A minibinder against a cAMP-binding protein from Flavobacteriaceae

The target was a Flavobacteriaceae cAMP-binding protein, or possibly one domain of it, classed with the catabolite gene activator and the regulatory subunits of cAMP-dependent protein kinases.

Target sequence: MGDPNFDFFKSKFHVSKDTYKILQSLALKRKLKSGEVLIKQGEKSKKIAFLVSGLMRAYSTLESGKQITKNIFRPISFVGGFSSIIKDKPSHLCYEALVDALVFEVNFDEFSKICNTNIEVSNLYNRILEYVFIMYEKKQLATMALNGTERYLLLKK

Starting sequence of the 65-residue binder: MFDFDSVDTSGFTERQKRVFEIAKKMMEEAEKNGGELNVSYLVQLESDEDWFFWEFLYEKYVHDN

The two are predicted to dock like this:
């Protein structure tokens, strides 16, 4: 039986086994219980998580106490507040498990440091960014289309 | 409270109707099970488009409830 995480990375990012092992050596395996928070709103965090089972969400809490879900993450995906990490600012969102979840967590500063000295890891990072951007773009287009047919959902407004 | 039964589905594609029923079953079951989702239903979502529609429905459900 192979390593399904390596199979995903090889298929999507054309990564070598040796390069994948470098990423694997940085990763911390975490089991999150339903409702457990990975990153709190207002927290400075360098965590990026690779979600392999379960579901997670990103949400913000309004002054009224109401929660607004901004994104839901399913396997296989990358979880974290990338803009906040890059800008070195507190997270705008809370990231929590919706059900029991399994993630592999990486500290972005440690990963970024390796990118500075290893072209194959840097190339992997570029391909991951392209993948994430494409998935983000697909979601934005789908959301625009769904909002354009909002009649069936306005019955609840 | 968001009510799946009051949604007008007459304009939905057959694919959208299928995803709508999956979401309805999941969220009604979750209400009876302390809010915990049964993720086994999600294997029936065949495409990214199915997933994005499911996610859209879930967000409406949690925002209204």

All structures and binding outcomes described here came from computation, and none was measured.

The site combined a strand of the target, Lys66 to Ile72, with hydrophobic loop residues (Leu55, Leu98 and Val99) and a helical surface bearing Ala142 and Leu146. Target Arg74, Lys138 and Lys139 gave it positive charge. The starting binder laid its third helix across this surface, from Asp48 to His63, while Val39 and Leu42 of its second helix met the loops. Each variant was made from the best design so far and compared with it.

1. The first variant changed binder glutamate 36 to aspartate and phenylalanine 52 to arginine. Glu36 lay in a loop near the like charge of target Asp100, and Phe52, in the third helix, rested against target Lys138, Lys139 and Ala142. The variant scored far below the starting design and was dropped. No reliable bound arrangement emerged. Placing arginine beside two lysines may have caused repulsion, but the effects of the two substitutions were not separated.

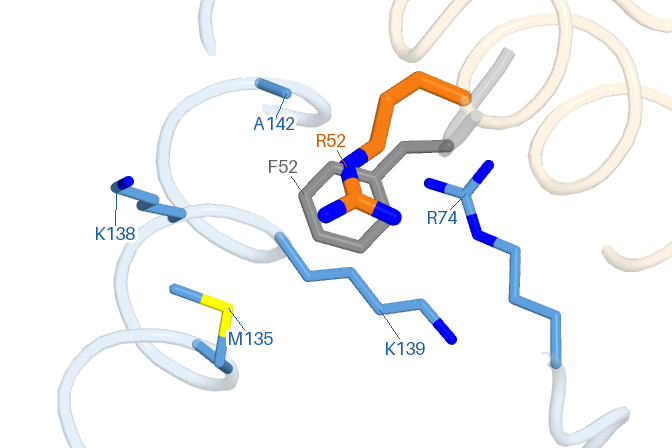
Binder phenylalanine 52 to arginine, with the old side chain in gray, the new one in orange, and target residues including Lys138, Lys139 and Ala142 in blue. Here and below, any dashes link polar atoms that lie close in one sampled model; a bond that most other predictions lack is treated as absent in the text.

2. Near the end of the binder's third helix, aspartate 64 was changed to glutamate. Asp64 had no persistent contact with the target. Predicted affinity stayed about level, and the starting design was retained. Glu64 also made no lasting contact, so lengthening the acid apparently brought no partner within reach.

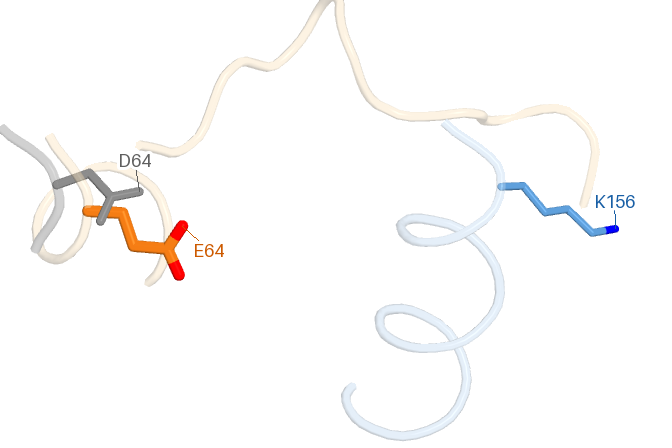
Binder aspartate 64 to glutamate, shown with target Lys156.

3. Binder phenylalanine 12, a loop residue with no steady partner on the target, was changed to isoleucine. The variant scored about the same as the starting design and was set aside. Ile12 did not engage the target either, suggesting that the aromatic ring contributed little to this interface.

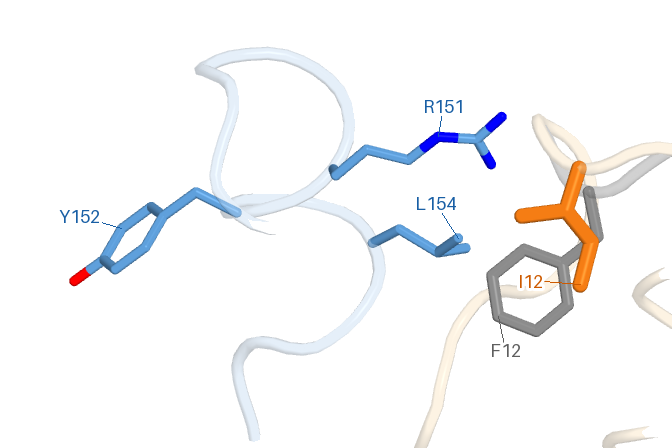
Binder phenylalanine 12 to isoleucine, shown with target Arg151, Tyr152 and Leu154.

4. In the loop before the binder's third helix, serine 47 was changed to asparagine. Ser47 had made no regular contact with the target. Predicted affinity was essentially unchanged, and serine stayed. Asn47 grazed target Arg74, and binder Phe56 gained a contact with target Asn147, but both were presumably too marginal to matter.

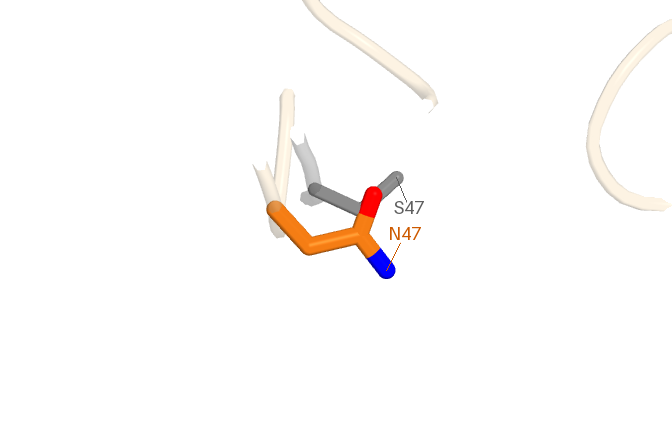
Binder serine 47 to asparagine, with no target residue near enough to draw.

5. Two substitutions were made in the binder's third helix, phenylalanine 56 to alanine and tyrosine 58 to phenylalanine. Phe56 had touched target Leu146, and Tyr58 had lain against target Ile72 and Leu98. The pair scored on a par with the starting design and was not kept. The binder shifted, bringing Ala56 against target Ala142 and Thr143, and Phe58 against target Thr69. Binder Phe12 and Leu57 reached target Leu146, and Phe52 reached target Met135. These gains may have offset the separation of binder Val39 from target Val99, Leu42 from target Leu55, and Asp48 from its salt-bridge partner, target Lys138.

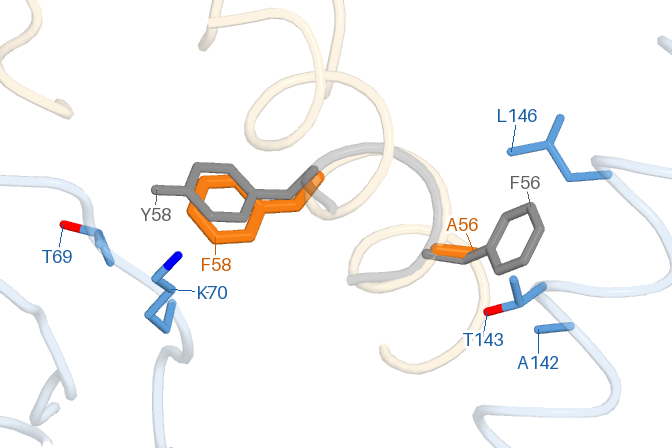
Binder phenylalanine 56 to alanine and tyrosine 58 to phenylalanine, with the old binder laid onto the new pose beside target Thr69, Ala142, Thr143 and Leu146.

6. Binder aspartate 8, in a loop and without a stable target contact, was changed to tryptophan. Predicted affinity held steady, and the substitution was left behind. Trp8 lay against target Leu155. A hydrophobic contact at the rim may bury too little surface to repay the cost of holding a loop in place.

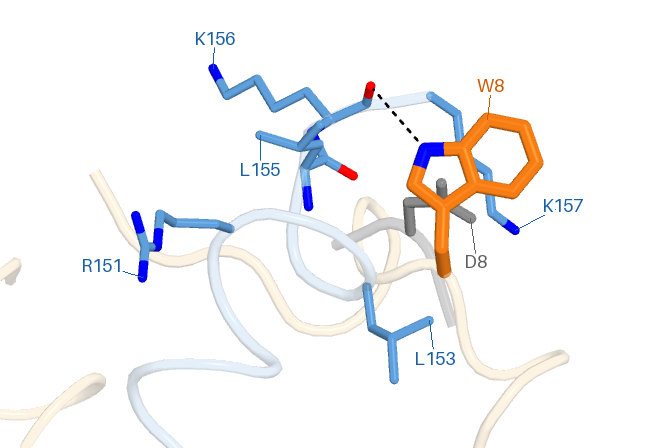
Binder aspartate 8 to tryptophan, shown with target residues including Leu153, Leu155 and Lys156.

7. This variant changed binder glutamine 44 to leucine and histidine 63 to asparagine. Gln44, in the second helix, had no sustained target contact. His63, in the third, touched target Lys66 and Ile68 and made a hydrogen bond to that lysine through its own backbone. Predicted affinity rose sharply, and the variant became the best design so far, with both substitutions carried forward. Leu44 remained off the interface. Asn63 kept the backbone bond, fitted against target Ile68 and Thr69, and added a hydrogen bond to the backbone of Thr69. A short amide suits the exposed backbone of a strand and offers a plausible explanation, although neither substitution was tested alone and leucine may have stabilized its helix.

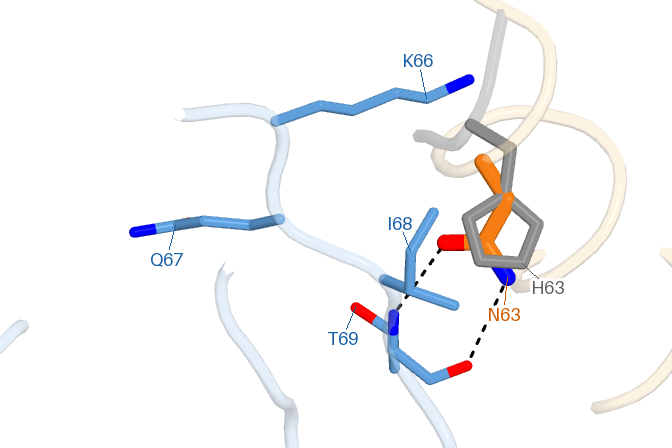
Binder histidine 63 to asparagine, shown with target Lys66, Gln67, Ile68 and Thr69.

8. Phenylalanine 53, which leaned from the binder's third helix onto target Leu146, was changed to threonine. The variant scored far below the best design so far and was discarded. Thr53 scarcely reached that leucine, and the binder moved. Its Val39 and Leu42 left the target loops, while Phe2 met target Arg57 and Leu98, and Met26 met target Leu55. The large ring probably helped set the binder's position in a way that a small polar residue, also less suited to a helix, could not.

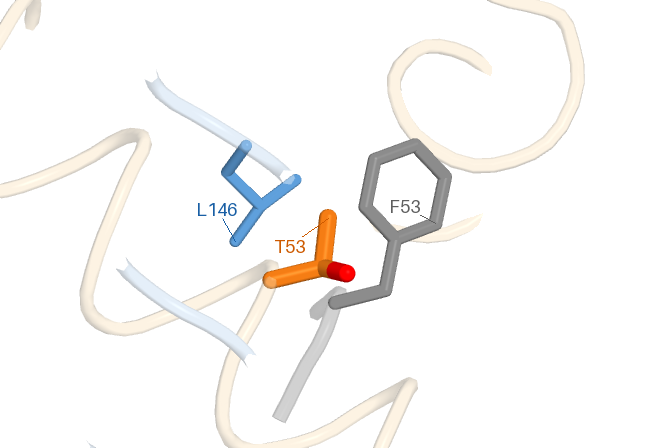
Binder phenylalanine 53 to threonine, shown with target Leu146.

9. Binder phenylalanine 52 was changed to lysine. Its ring had lain against target Lys138, Lys139 and Ala142. Predicted affinity fell steeply, so Phe52 stayed. The variant could not be placed on the target with confidence. Lysine side chains have hydrocarbon stems on which a neutral ring can rest, and a cation here probably traded that packing for repulsion. The same reading fits the earlier variant containing Arg52.

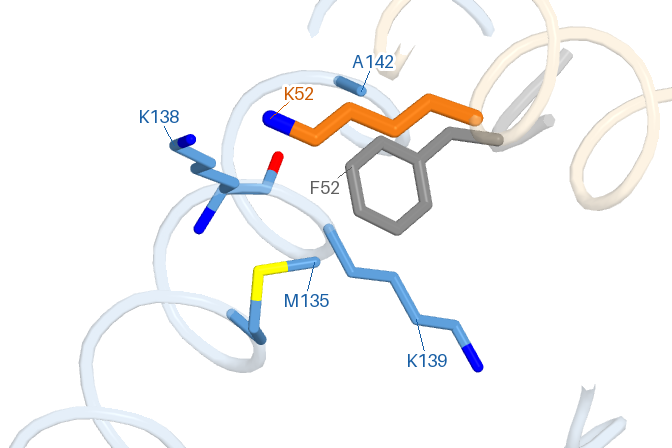
Binder phenylalanine 52 to lysine, laid onto the earlier design's pose beside target Met135, Lys138, Lys139 and Ala142.

10. In the middle of the binder's third helix, glutamate 55 was changed to tryptophan. Glu55 had touched target Ile72 and Lys139, making a hydrogen bond to the backbone of the first and a salt bridge with the second. The variant scored far below the best design so far and was not pursued. Trp55 spread over target Lys70, Asn71 and Ile72 but made neither polar interaction. Its bulk was apparently a poor replacement for a carboxylate that linked the target's strand and helix.

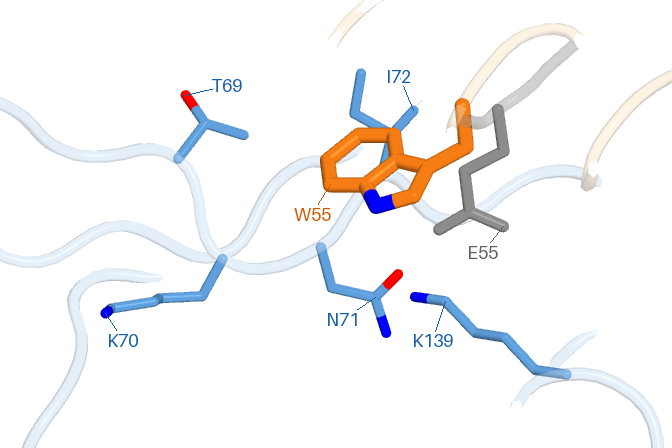
Binder glutamate 55 to tryptophan, shown with target Lys70, Asn71, Ile72 and Lys139.

11. Leucine 42 of the binder's second helix, which touched target Leu55, was changed to glutamine. Predicted affinity fell by a wide margin, and leucine was retained. Gln42 found no steady partner and the binder shifted, with Val39 leaving target Leu55 and Val99, and binder Ala30 meeting Val99 instead. A polar amide probably disrupted this hydrophobic patch as a whole, since variant 5 had lost the Leu42 contact at no net cost while keeping Val39 on target Leu55.

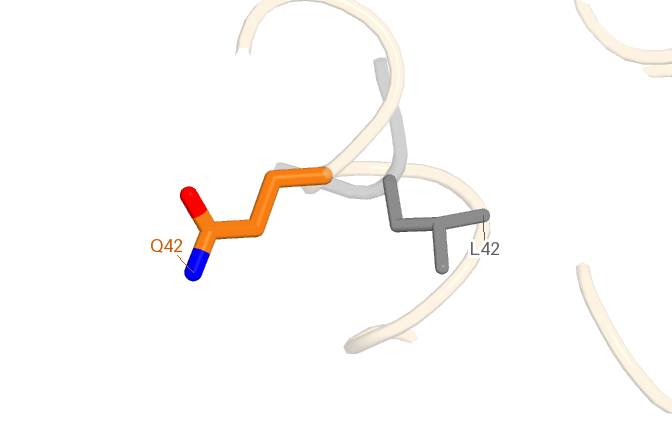
Binder leucine 42 to glutamine, with the old binder laid onto the new pose and no target residue near enough to draw.

12. Glutamate 59 of the binder's third helix was changed to lysine. Glu59 had only brushed target Lys139 and the strand from Thr69 to Ile72. The variant scored above the best design so far and replaced it. Lys59 settled against target Thr69 and Lys70 and made a hydrogen bond to the backbone of Lys70. It also lay near the like charge of target Lys139, with which binder Glu55 lost its packing but kept its salt bridge. Lysine can donate a hydrogen bond to a backbone carbonyl, as a carboxylate cannot, and this seems to have outweighed the repulsion.

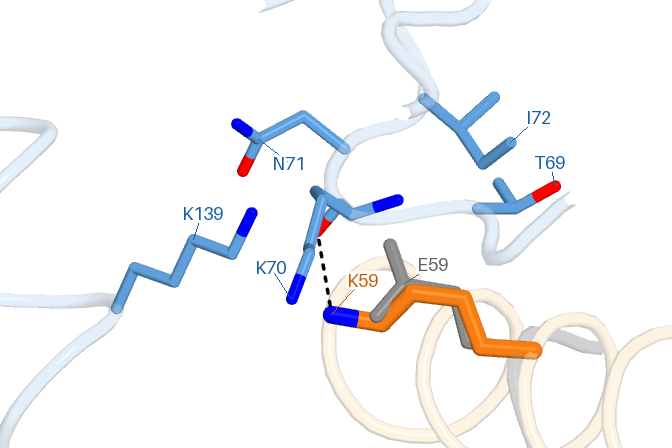
Binder glutamate 59 to lysine, shown with target Thr69, Lys70, Asn71, Ile72 and Lys139.

13. Binder serine 6, a loop residue in faint contact with target Leu155 and Lys156, was changed to glutamate. Predicted affinity hardly moved, and the substitution was not adopted. Glu6 only skimmed target Lys156 and Lys157, while binder Phe56 gained a contact with target Glu150. Opposite charges this loosely associated were probably screened by water.

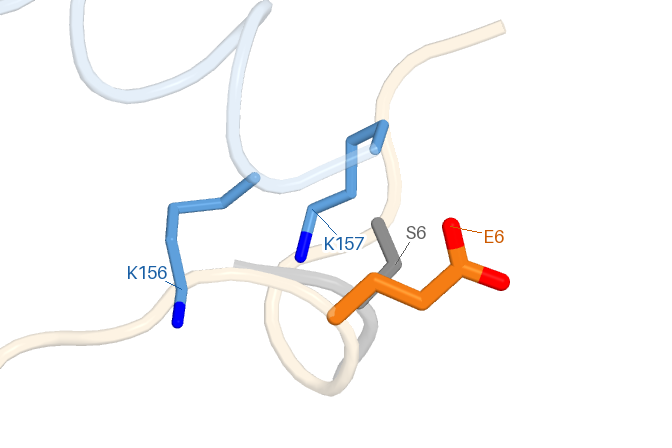
Binder serine 6 to glutamate, shown with target Lys156 and Lys157.

14. This variant changed binder glutamate 46 to methionine and tryptophan 51 to phenylalanine. Glu46 sat in a loop with no lasting target contact, whereas Trp51, in the third helix, lay against target Leu55, Ile72 and Arg74. The pair scored far below the best design so far and was dropped. No dependable model of the complex resulted, and this variant alone could not show which substitution was responsible.

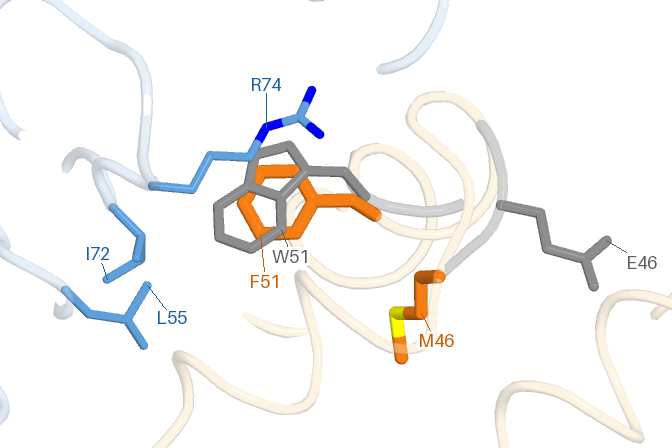
Binder tryptophan 51 to phenylalanine and glutamate 46 to methionine, laid onto the earlier design's pose beside target Leu55, Ile72 and Arg74.

15. Binder tryptophan 51 to phenylalanine was then tested alone, shrinking the ring that met target Leu55, Ile72 and Arg74. The variant scored about level with the best design so far, which kept Trp51. Phe51 lost target Leu55 but held the other two contacts. The backbone of binder Leu45 gained a hydrogen bond to target Arg74, binder Trp54 reached target Ile72, and binder Phe56 reached target Glu150. A smaller aromatic ring seemed sufficient, perhaps helped by these adjustments.

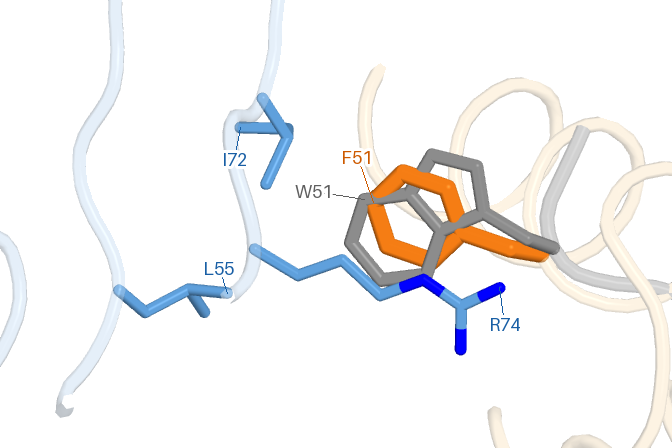
Binder tryptophan 51 to phenylalanine, shown with target Leu55, Ile72 and Arg74.

16. Binder glutamate 46 to methionine was also tested alone, at a loop position with no steady target partner. Predicted affinity fell heavily, and Glu46 stayed. No bound arrangement could be assigned with confidence. This substitution was therefore enough to account for the result of variant 14, although the contacts did not explain why. The glutamate may have supported the loop's shape or supplied long-range attraction to the positively charged site.

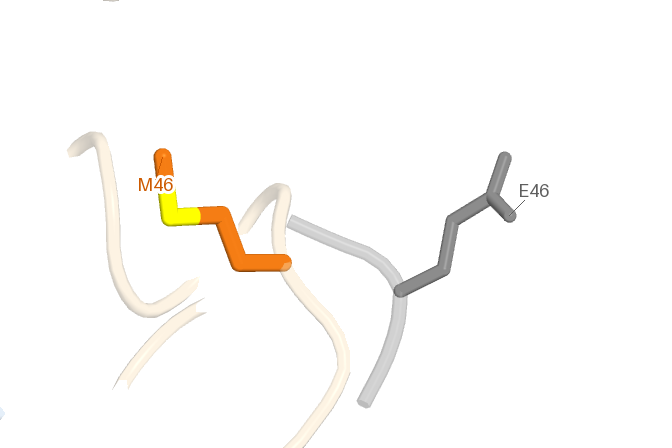
Binder glutamate 46 to methionine, laid onto the earlier design's pose with no target residue near enough to draw.

17. Serine 40 of the binder's second helix, which did not consistently touch the target, was changed to alanine. Predicted affinity remained much the same, and serine was kept. Ala40 likewise stayed clear of the interface, where either small residue appeared acceptable.

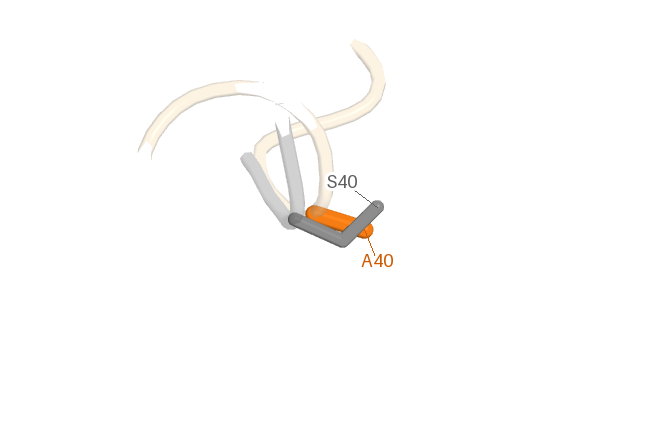
Binder serine 40 to alanine, with no target residue near enough to draw.

The best design overall was variant 12, which carried glutamine 44 to leucine, glutamate 59 to lysine and histidine 63 to asparagine. It scored far above the starting design, and its interface was predicted with confidence.

Final sequence: MFDFDSVDTSGFTERQKRVFEIAKKMMEEAEKNGGELNVSYLVLLESDEDWFFWEFLYKKYVNDN

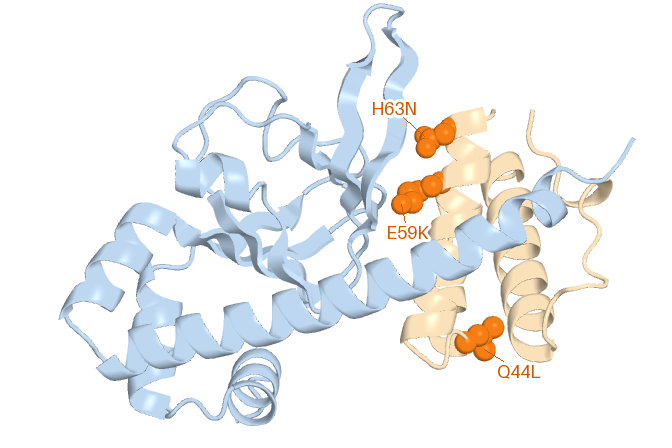
The whole final complex, with the target in pale blue, the binder in pale orange, and side chains that differ from the start as orange spheres.

Against this target, the predictions favored a helix with aromatic side chains at the center of the interface: binder Phe52 against target Lys138, Lys139 and Ala142, Phe53 on target Leu146, and tryptophan or phenylalanine at position 51 against target Ile72 and Arg74. Hydrophobic Val39 and Leu42 on the neighboring binder helix covered target Leu55. Binder positions 56 and 58 tolerated a joint change, with a shift in pose.

The favored polar residues bonded to the backbone of the target strand: binder Glu55 to Ile72, Lys59 to Lys70, and Asn63, tested only together with Leu44, to Thr69. In the final model, salt bridges also joined binder Asp48 to target Arg74 and Lys138, Glu55 to target Lys139, and Lys60 to target Glu150.

The predictions disfavored a positive charge at binder position 52, threonine at 53, glutamine at 42 and tryptophan at 55. They also disfavored methionine in place of Glu46, even though that residue made no steady contact. Light contacts added at the rim brought no predicted gain.